# An antibody Fv against the acidic face of a hydrolase

Carboxylates crowded this site on L-2-amino-thiazoline-4-carboxylic acid hydrolase from Bacillaceae. An acidic helix lay near a hydrophobic patch and a short strand, so a binder had to cover nonpolar surface without stranding charged groups away from water. All structures and binding effects described here were computed, and none was measured.

Target sequence: MFAKLFAQITKVIVDTYGDDGEETVQEGIWEFGENRGYGIAQRARVNGQDNTIENYLPNYDMGRSELFTIEENYTTGEIEQTFKVCPLGQQWADDNMHKYGLVYCTIIDDAIAHGYNNKFNVVHDELLLKHGQCHFRFQLKDEEKEND

Starting antibody: VH: QVQLQESGPGLVKPSETLSLTCTVSGGKLLGRFSRLGWIRQPPGKGLEWIGSINHSGSTYYNPSLKSRVTISVDTSKNQFSLKMNSMTAADTAVYYCAREFMVQLPRSLENRYYYFNYWGQGTLVTVSS VL: QSALTQPPSVSGAPGQRVAISCTGSSANISEDVPVHWYQQLPRTAPKLLIYGNDERASGVPDRFSGSQSGTSASLVITGLQPEDEADYFCQSYDINTGESVFGTGTKVTVL

Predicted complex (target, then binder):
């Protein structure tokens, strides 16, 4: 339901207002994602946990691990995840709404990570809509690695 | 609809400073997913990027021009500006302001790329004694 | 400063296909660096045609298409129309300097 509604509203806005409309949608997605990330940060805090990279996924606001097949790899300062199934992306692929689904997919995960900790970002470098699977890298930003 | 309009002098003397302003109407000046840029085109020649500014105030300049270019924003007036020092006859060109939008490719924010999707009409600046 | 190389001109009759190349180094054109294309009609500002190698801007007919391979990108116009007579510029980046870089420009003439 969310995927269908999002794509339809986004389509109307983009078809009517062009790049200005798309930018407005993008800013809305960013604010939505930041609010979600803030919620994750508060959940971690209530559980006595710092807003570190290790505490991000355990406190996530959706049951991602319950709905997805996830392959994880941990390296220094980075977590890799590969999702073989993404319900939102699959719905947009099924509906031929790739253009509008990509507006969400390219922004949302970084916005959530930023809301959790403004020194973190998420790179969504493989998209179901283009690559057949989703691949994420959770990283510290460069300026945050400068401990003076 | 977002519109951009250049304003400033059409004639500048050699060695003087060019000062141009671009007024953005019909929308926000800047957002997280856009930039504002200046491009010039000498008569009968190609396009040359001068520089850009993003929503956080970070500036990016053409290395060949960087020493004499300053780009700034005035959010209260929905404007951004170009200053270019030490003008010479070689700087005679049509100057465009433009709005840039971020490419929606699956790349990190650290690899942000933009395209120039809205352009002002351009203003001819002639450098002559 | 470097520019992306384009042929100075190409021509075709109405209905024909023309292609415009845009060649750079691996620092300018690669799988990780997008190429954009602009149309400039006489005495007007440039207008975005293609962004991100192959995405058409709003309102651009599907007879315009873009692609990228190796250190080259291409703009193809099929079903050439008289109104397509214009200058065409590619644009990308130099990843070593962070510079936005335009191509040298191509005049398309419709015969």
């Amino acid at each position: 339901m969310f995927a269908k509604l999002f794509a339809q509203i986004t389509k109307v806005i983009v078809d009517t207002y062009g790049d200005d409309g798309e930018e407005t949608v993008q800013e809305g997605i960013w604010e939505f994602g930041e609010n979600r990330g803030y919620g994750i940060a508060q959940r971690a805090r209530v559980n006595g946990q710092d807003n570190t990279i290790e505490n991000y996924l355990p406190n996530y606001d959706m049951g991602r691990s319950e709905l997805f097949t996830i392959e994880e790899n941990y390296t220094t300062g980075e977590i890799e995840q590969t999702f073989k199934v993404c319900p939102l992306g699959q719905q947009w692929a099924d509906d031929n709404m790739h253009k509008y689904g990509l507006v969400y997919c390219t922004i949302i995960d970084d916005a959530i990570a930023h809301g959790y900790n403004n020194k973190f970002n998420v790179v969504h470098d493989e998209l179901l809509l283009k690559h057949g699977q989703c691949h994420f890298r959770f990283q510290l930003k460069d300026e945050e690695k400068e401990n003076d | 609809q977002v519109q951009l309009q250049e304003s400033g002098p059409g004639l500048v003397k050699p060695s003087e400073t060019l000062s141009l302003t671009c007024t953005v109407s019909g929308g926000k000046l800047l957002g997280r997913f856009s930039r504002l840029g200046w491009i010039r085109q000498p008569p009968g020649k190609g396009l040359e990027w001068i520089g850009s500014i993003n929503h956080s105030g970070s500036t990016y300049y053409n290395p060949s021009l960087k020493s004499r270019v300053t780009i700034s924003v005035d959010t209260s007036k929905n404007q951004f500006s170009l200053k270019m020092n030490s003008m010479t006859a070689a700087d005679t060109a049509v100057y465009y302001c433009a709005r840039e939008f971020m490419v929606q490719l699956p790349r990190s924010l650290e690899n942000r790329y933009y395209y120039f999707n809205y352009w002002g009409q351009g203003t001819l600046v002639t450098v002559s004694s | 400063q470097s520019a992306l190389t384009q042929p100075p001109s190409v021509s075709g009759a109405p209905g024909q296909r023309v292609a415009i190349s845009c060649t750079g180094s691996s620092a300018n054109i690669s799988e990780d660096v997008p190429v954009h294309w602009y149309q400039q009609l006489p005495r007007t500002a440039p207008k975005l045609l293609i962004y991100g190698n192959d995405e058409r801007a709003s309102g651009v007919p599907d007879r315009f298409s873009g692609s990228q391979s190796g250190t080259s990108a291409s703009l193809v116009i099929t079903g050439l129309q008289p109104e397509d007579e214009a200058d065409y510029f590619c644009q990308s980046y130099d990843i070593n300097t962070g510079e936005s870089v335009f191509g040298t420009g191509t005049k398309v003439t419709v015969l």

Numbering runs sequentially along each chain and follows no antibody scheme. At the start, heavy-chain F33 lay against target Q26, E27, W30 and I107, while heavy-chain S34, R99, F101, N117 and Y118 met the acidic stretch from target D19 to E23.

## The heavy-chain loops facing the helix

What heavy-chain K28H, G31K, F33H and F101L did to predicted binding was weaken it greatly. The lead's K28 had formed a salt bridge with target E27, G31 had grazed the helix, and both phenylalanines had packed against it. The mutant could not be placed reliably, so its contacts explained nothing. Replacing both phenyl rings was a plausible cause.

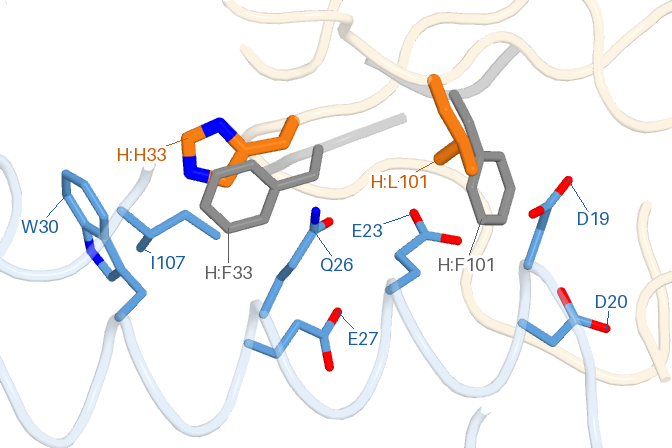
Heavy-chain F33H and F101L near target D19, E23, W30 and I107, with old side chains gray, new ones orange and target residues blue. Only one of the repeated predictions is pictured each time, with dashes for its possible hydrogen bonds; a bond that most other predictions lack is treated as absent in the text.

Predicted affinity after heavy-chain K28N, S108T and L109R with light-chain E55Q was about unchanged. The salt bridge from K28 to target E27 disappeared, suggesting it was dispensable. T108 only brushed target V123, and the other two positions had no lasting contact before or after. The starting antibody remained the current lead.

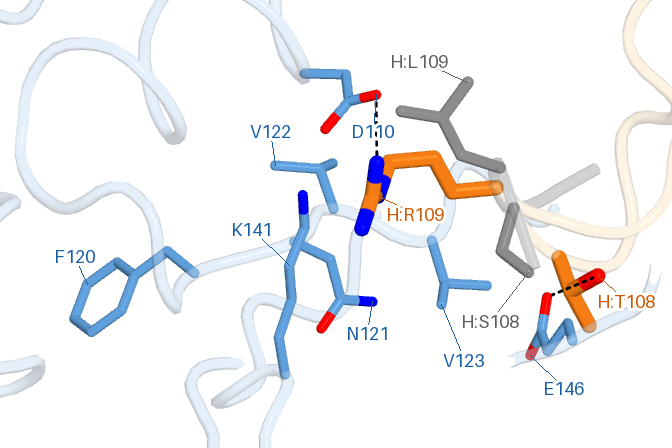
Heavy-chain L109R and S108T near target D110, N121, V123 and K141.

Introduced alone, heavy-chain S34H was a predicted improvement for binding. Serine had hydrogen-bonded to target E23, and histidine kept that bond while also packing against the glutamate. The ring probably helped by covering more surface while still offering the carboxylate a donor. This mutant became the current lead.

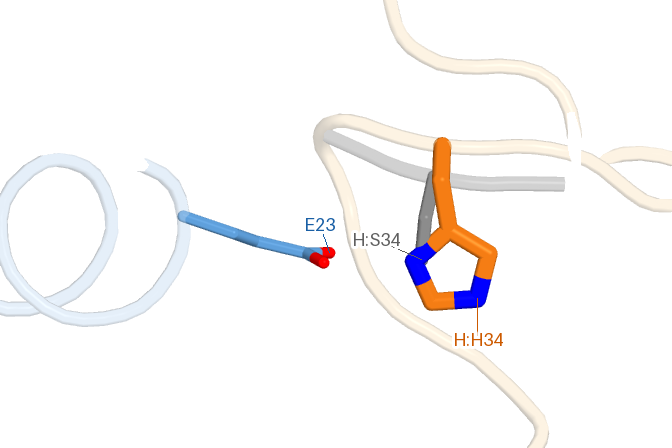
Heavy-chain S34H beside target E23.

## CDR-H3 and the strand edge

Adding heavy-chain Q104L, R107G and L109V with light-chain Y51G made modelled binding tighter. The pose shifted. Heavy-chain position 104 traded a hydrogen bond to target T106 for packing on V103. Where R107 had made only glancing contact, G107 formed a backbone-to-backbone hydrogen bond with target H124. Position 109 left the strand to pack on target W30 and D110, bonding to the latter through its backbone.

Light-chain position 51 had no lasting contact in either form. Elsewhere, heavy-chain Y115 reached target D19 and light-chain E55 paired with target K99, while contacts with target D148 were lost. Smaller residues may have let the loop settle, though no single mutation could be credited. All four were carried forward.

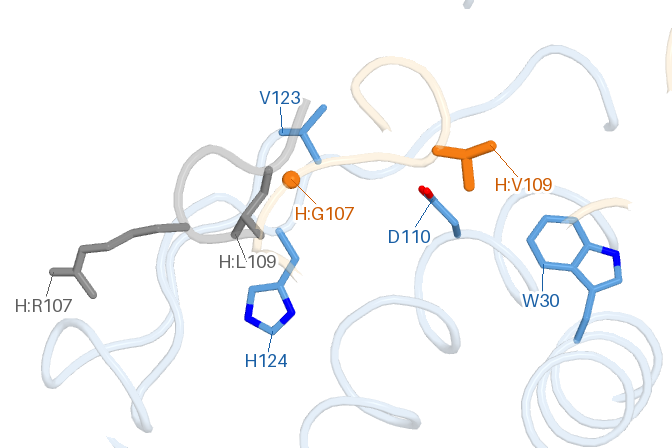
Heavy-chain L109V and R107G near target W30, D110, V123 and H124, with the old binder superposed on the new pose.

## Aromatic and charged contacts

What heavy-chain F33I and Y115A did to computed binding was weaken it severely. They removed both the ring against target W30 and I107 and the hydroxyl bonded to target D19. No dependable pose emerged, leaving their separate costs unknown.

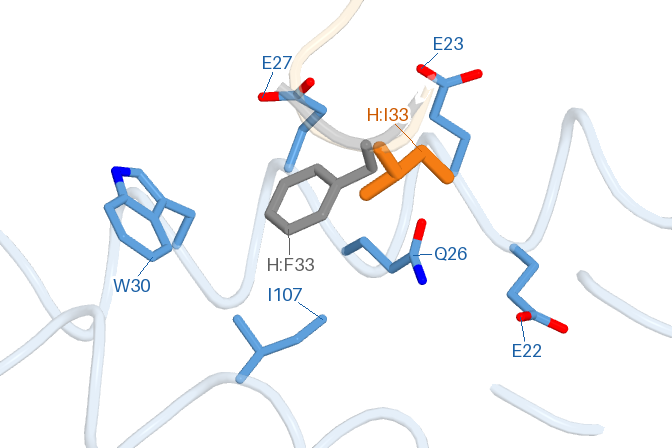
Heavy-chain F33I near target Q26, E27, W30 and I107, with the mutant superposed on the earlier design's pose.

Expected affinity after heavy-chain G31S and R99G was sharply reduced. S31 gained a hydrogen bond to target E23, but R99's salt bridges with target D20 and E23 vanished and the pose moved. A neutral hydroxyl was probably poor compensation for a positive charge between two carboxylates.

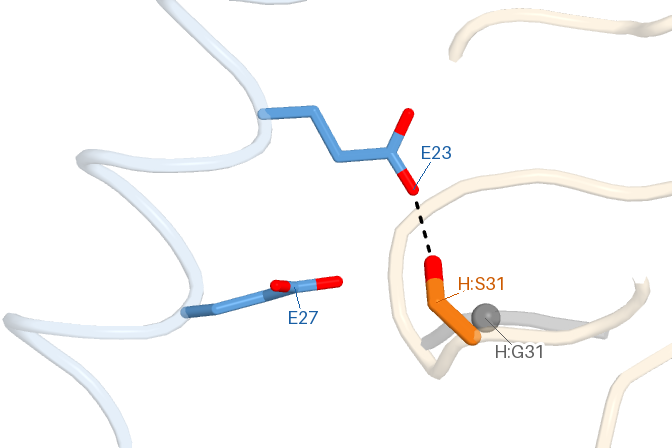
Heavy-chain G31S beside target E23 and E27.

Introduced into the current lead, heavy-chain E110W and N117R were a predicted setback. E110 had formed a salt bridge with target K141, whereas tryptophan packed on target K145. R117 replaced a hydrogen bond to target D19 with a salt bridge, but light-chain E55 lost target K99. The new ion pair apparently did not repay the two lost.

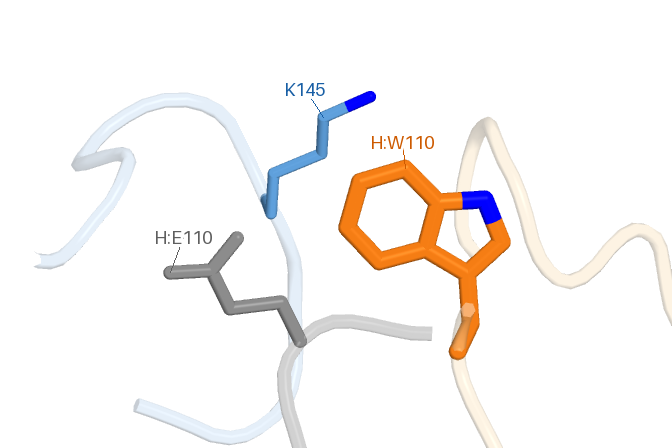
Heavy-chain E110W beside target K145, with the old binder superposed on the new pose.

Adding heavy-chain F33Y, L104I and Y115I with light-chain E55D made predicted binding far weaker. The original residues had contacted the target's W30 patch, V103, D19 and K99, respectively. Three substitutions were conservative, yet the complex could not be modelled with confidence, and no one cause could be identified.

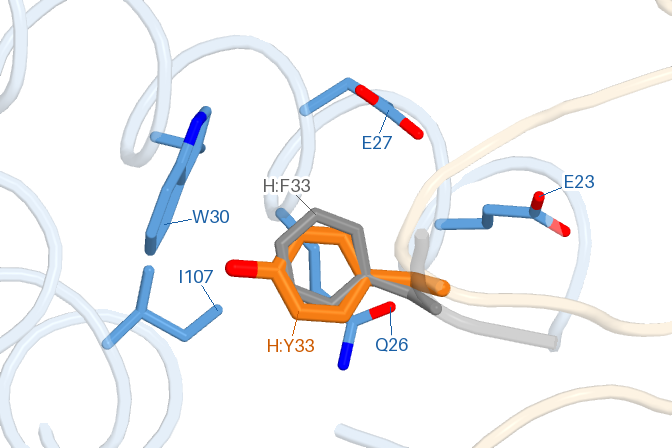
Heavy-chain F33Y near target E23, Q26, W30 and I107.

## Along the CDR-H3 loop

What heavy-chain L104P and L105G did to modelled binding was strengthen it greatly. Packing at position 104 moved from target V103 to L102, and position 105 still made only slight contact. Heavy-chain F101 gained packing on target Q26, and light-chain D32 a hydrogen bond to target H131. Proline restricts the backbone and glycine permits unusual angles, so the pair may have favored a better-fitting turn. Both entered the current lead.

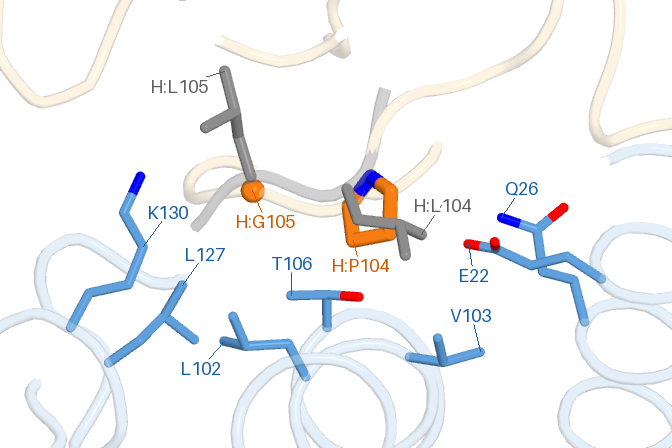
Heavy-chain L104P and L105G near target L102, V103, T106 and L127.

Computed affinity after heavy-chain R99S was reduced. The salt bridge with target E23 was lost, serine made no replacement contact, and heavy-chain V109 slipped off target I107. Together with the earlier glycine mutant, this argued for a long, positively charged side chain here.

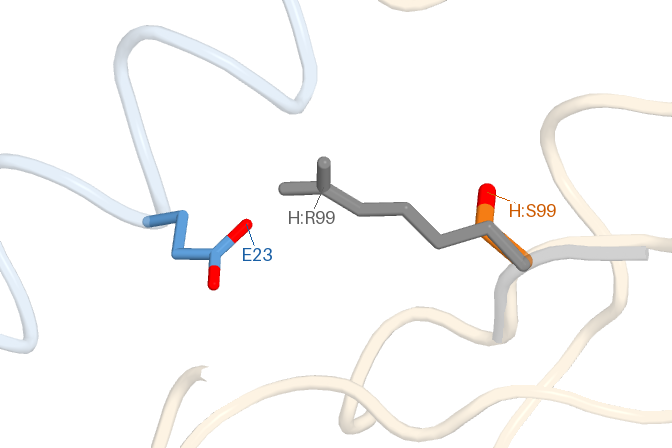
Heavy-chain R99S beside target E23.

Introduced together, heavy-chain S108N and Y115V were a large predicted setback. S108 had packed on target V123, while asparagine merely skimmed that region. Valine could not reproduce tyrosine's packing and hydrogen bond at target D19. Light-chain D32 also lost its salt bridge with target K130, so the damage seemed spread across the interface.

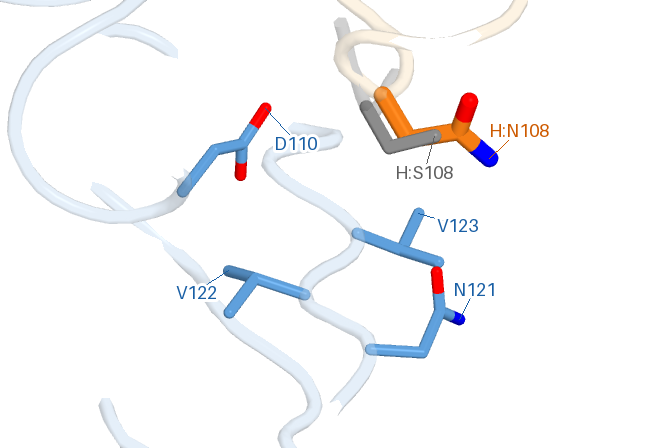
Heavy-chain S108N near target D110, N121, V122 and V123.

Adding heavy-chain R112K made expected binding weaker. Arginine had packed on target T106 and hydrogen-bonded to its backbone, and lysine did neither. The pose shifted, creating some new contacts but breaking the bond between heavy-chain G107 and target H124. Since charge was conserved, the guanidinium's shape and reach probably mattered.

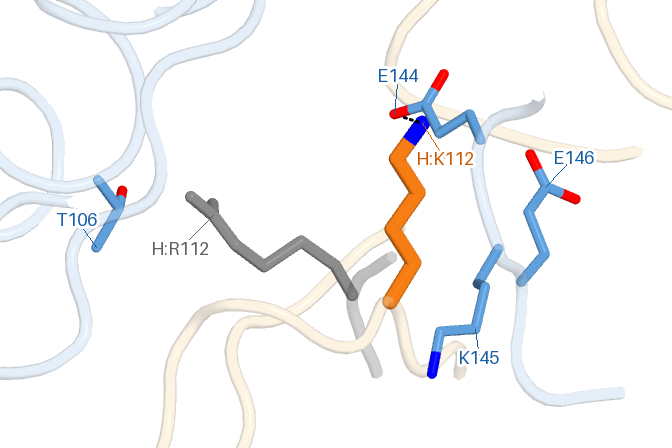
Heavy-chain R112K with target T106, E144, K145 and E146.

## From the acidic helix across to the strand

What heavy-chain H34S, F101R, G105Q and G107R did to predicted binding was weaken it markedly. S34 kept the hydrogen bond to target E23 but lost the packing. R101 formed salt bridges with target D19 and E22, giving up phenylalanine's packing on E23 and Q26. Q105 made little contact, and R107 engaged target D125 and H131 instead of H124. In the shifted pose, heavy-chain V109 left target W30. The added charge apparently could not offset the poorer fit.

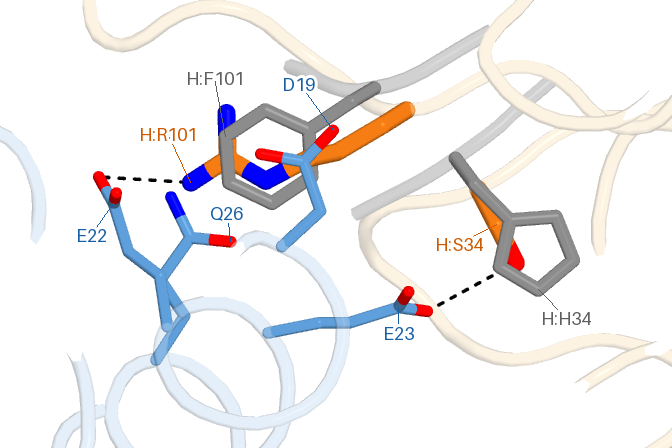
Heavy-chain F101R and H34S near target D19, E22, E23 and Q26.

Modelled affinity after heavy-chain R32W, R112H, Y115A and N117R was greatly reduced. W32 retained packing on target W30 and added target H114, while R117 formed salt bridges with target D19, E22 and E23. However, position 112 exchanged target T106 for D110, and A115 lost target D19. As the pose moved, heavy-chain F101 came off target D19 and E22, perhaps displaced by the new arginine.

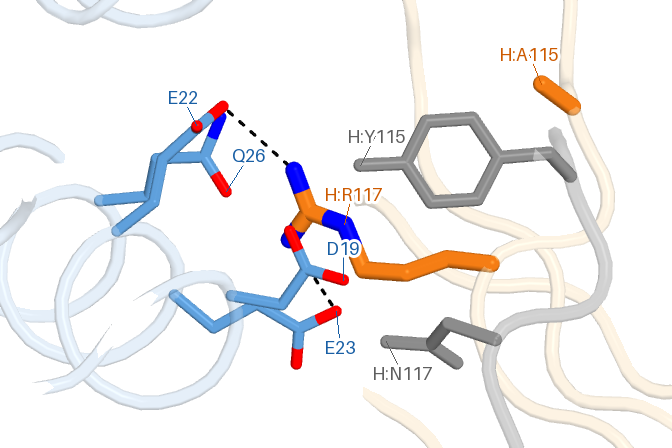
Heavy-chain N117R and Y115A near target D19, E22, E23 and Q26.

Introduced as a set, heavy-chain H34S, E100A, G107R and V109L were a major computed setback. S34 again lost packing on target E23, and position 100 had no lasting contact either way. R107 sat near the like charge of target K130. In a shifted pose, L109 took over the backbone bond to target H124 but abandoned target W30, I107 and D110, suggesting the loop had slipped out of register.

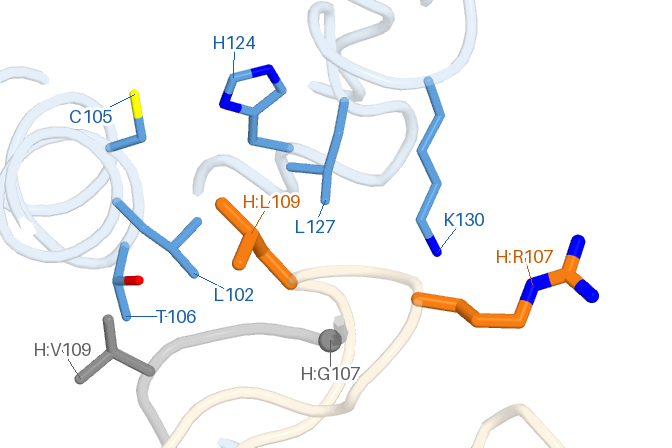
Heavy-chain V109L and G107R near target T106, H124, L127 and K130, with the old binder superposed on the new pose.

Adding heavy-chain F101R, G105Q and G107I with light-chain Y93D made predicted binding much weaker. R101 again paired with target D19 and E22, while Q105 made only slight contact and light-chain position 93 still made none that lasted. Isoleucine at 107 lost the bond to target H124, the pose shifted, and heavy-chain V109 left target W30 and I107. Bulk at 107 was a recurring suspect, though never tested alone.

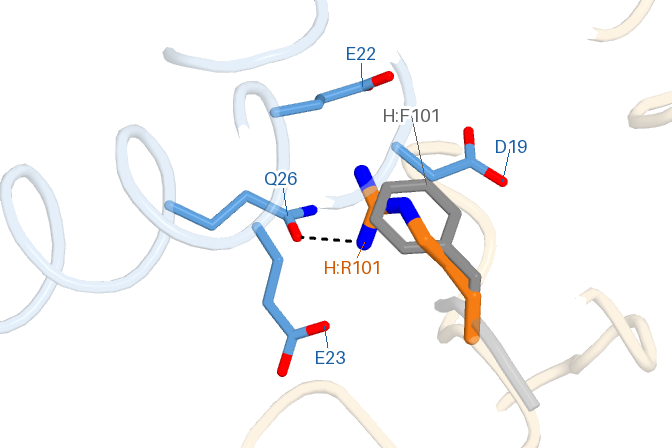
Heavy-chain F101R near target D19, E22, E23 and Q26.

## What the site asked of a binder

The best design was the lead established by heavy-chain L104P and L105G. Relative to the start, it carried heavy-chain S34H, Q104P, L105G, R107G and L109V with light-chain Y51G. It had a confidently modelled interface and far better predicted binding.

Its sequence: VH: QVQLQESGPGLVKPSETLSLTCTVSGGKLLGRFHRLGWIRQPPGKGLEWIGSINHSGSTYYNPSLKSRVTISVDTSKNQFSLKMNSMTAADTAVYYCAREFMVPGPGSVENRYYYFNYWGQGTLVTVSS VL: QSALTQPPSVSGAPGQRVAISCTGSSANISEDVPVHWYQQLPRTAPKLLIGGNDERASGVPDRFSGSQSGTSASLVITGLQPEDEADYFCQSYDINTGESVFGTGTKVTVL

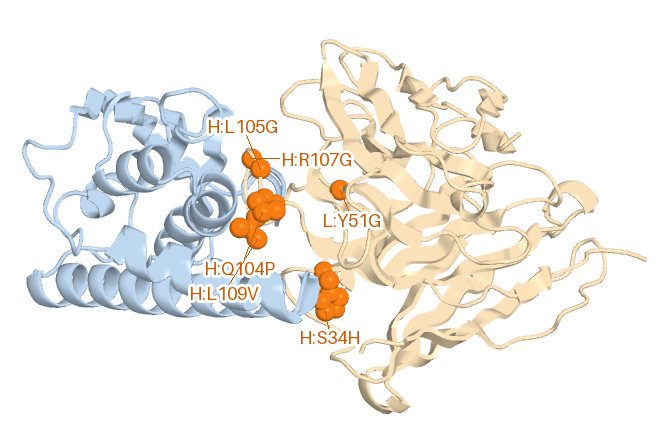
The whole final complex, with the target pale blue, the binder pale orange and side chains that differ from the start as orange spheres.

The predictions favored combining packing with polar contacts on the acidic helix. Single mutations supported heavy-chain H34 and R99 at target E23, and heavy-chain R112 at target T106. Grouped mutations suggested keeping aromatic rings at heavy-chain F33 against target W30 and I107, F101 along the helix, and Y115 at target D19.

Within heavy-chain CDR-H3, the models preferred compact residues: P104 and G105 in the turn, G107 bonded to target H124, and V109 against the hydrophobic patch. Heavy-chain E110 and light-chain D32 and E55 supplied acidic partners for target K141, K130 and K99, respectively.

The predictions argued against enlarging the loop glycines, removing those rings or treating lysine as equivalent to R112. Extra arginines at heavy-chain 101 or 117 formed convincing salt bridges, but every mutant carrying one was predicted to bind more weakly.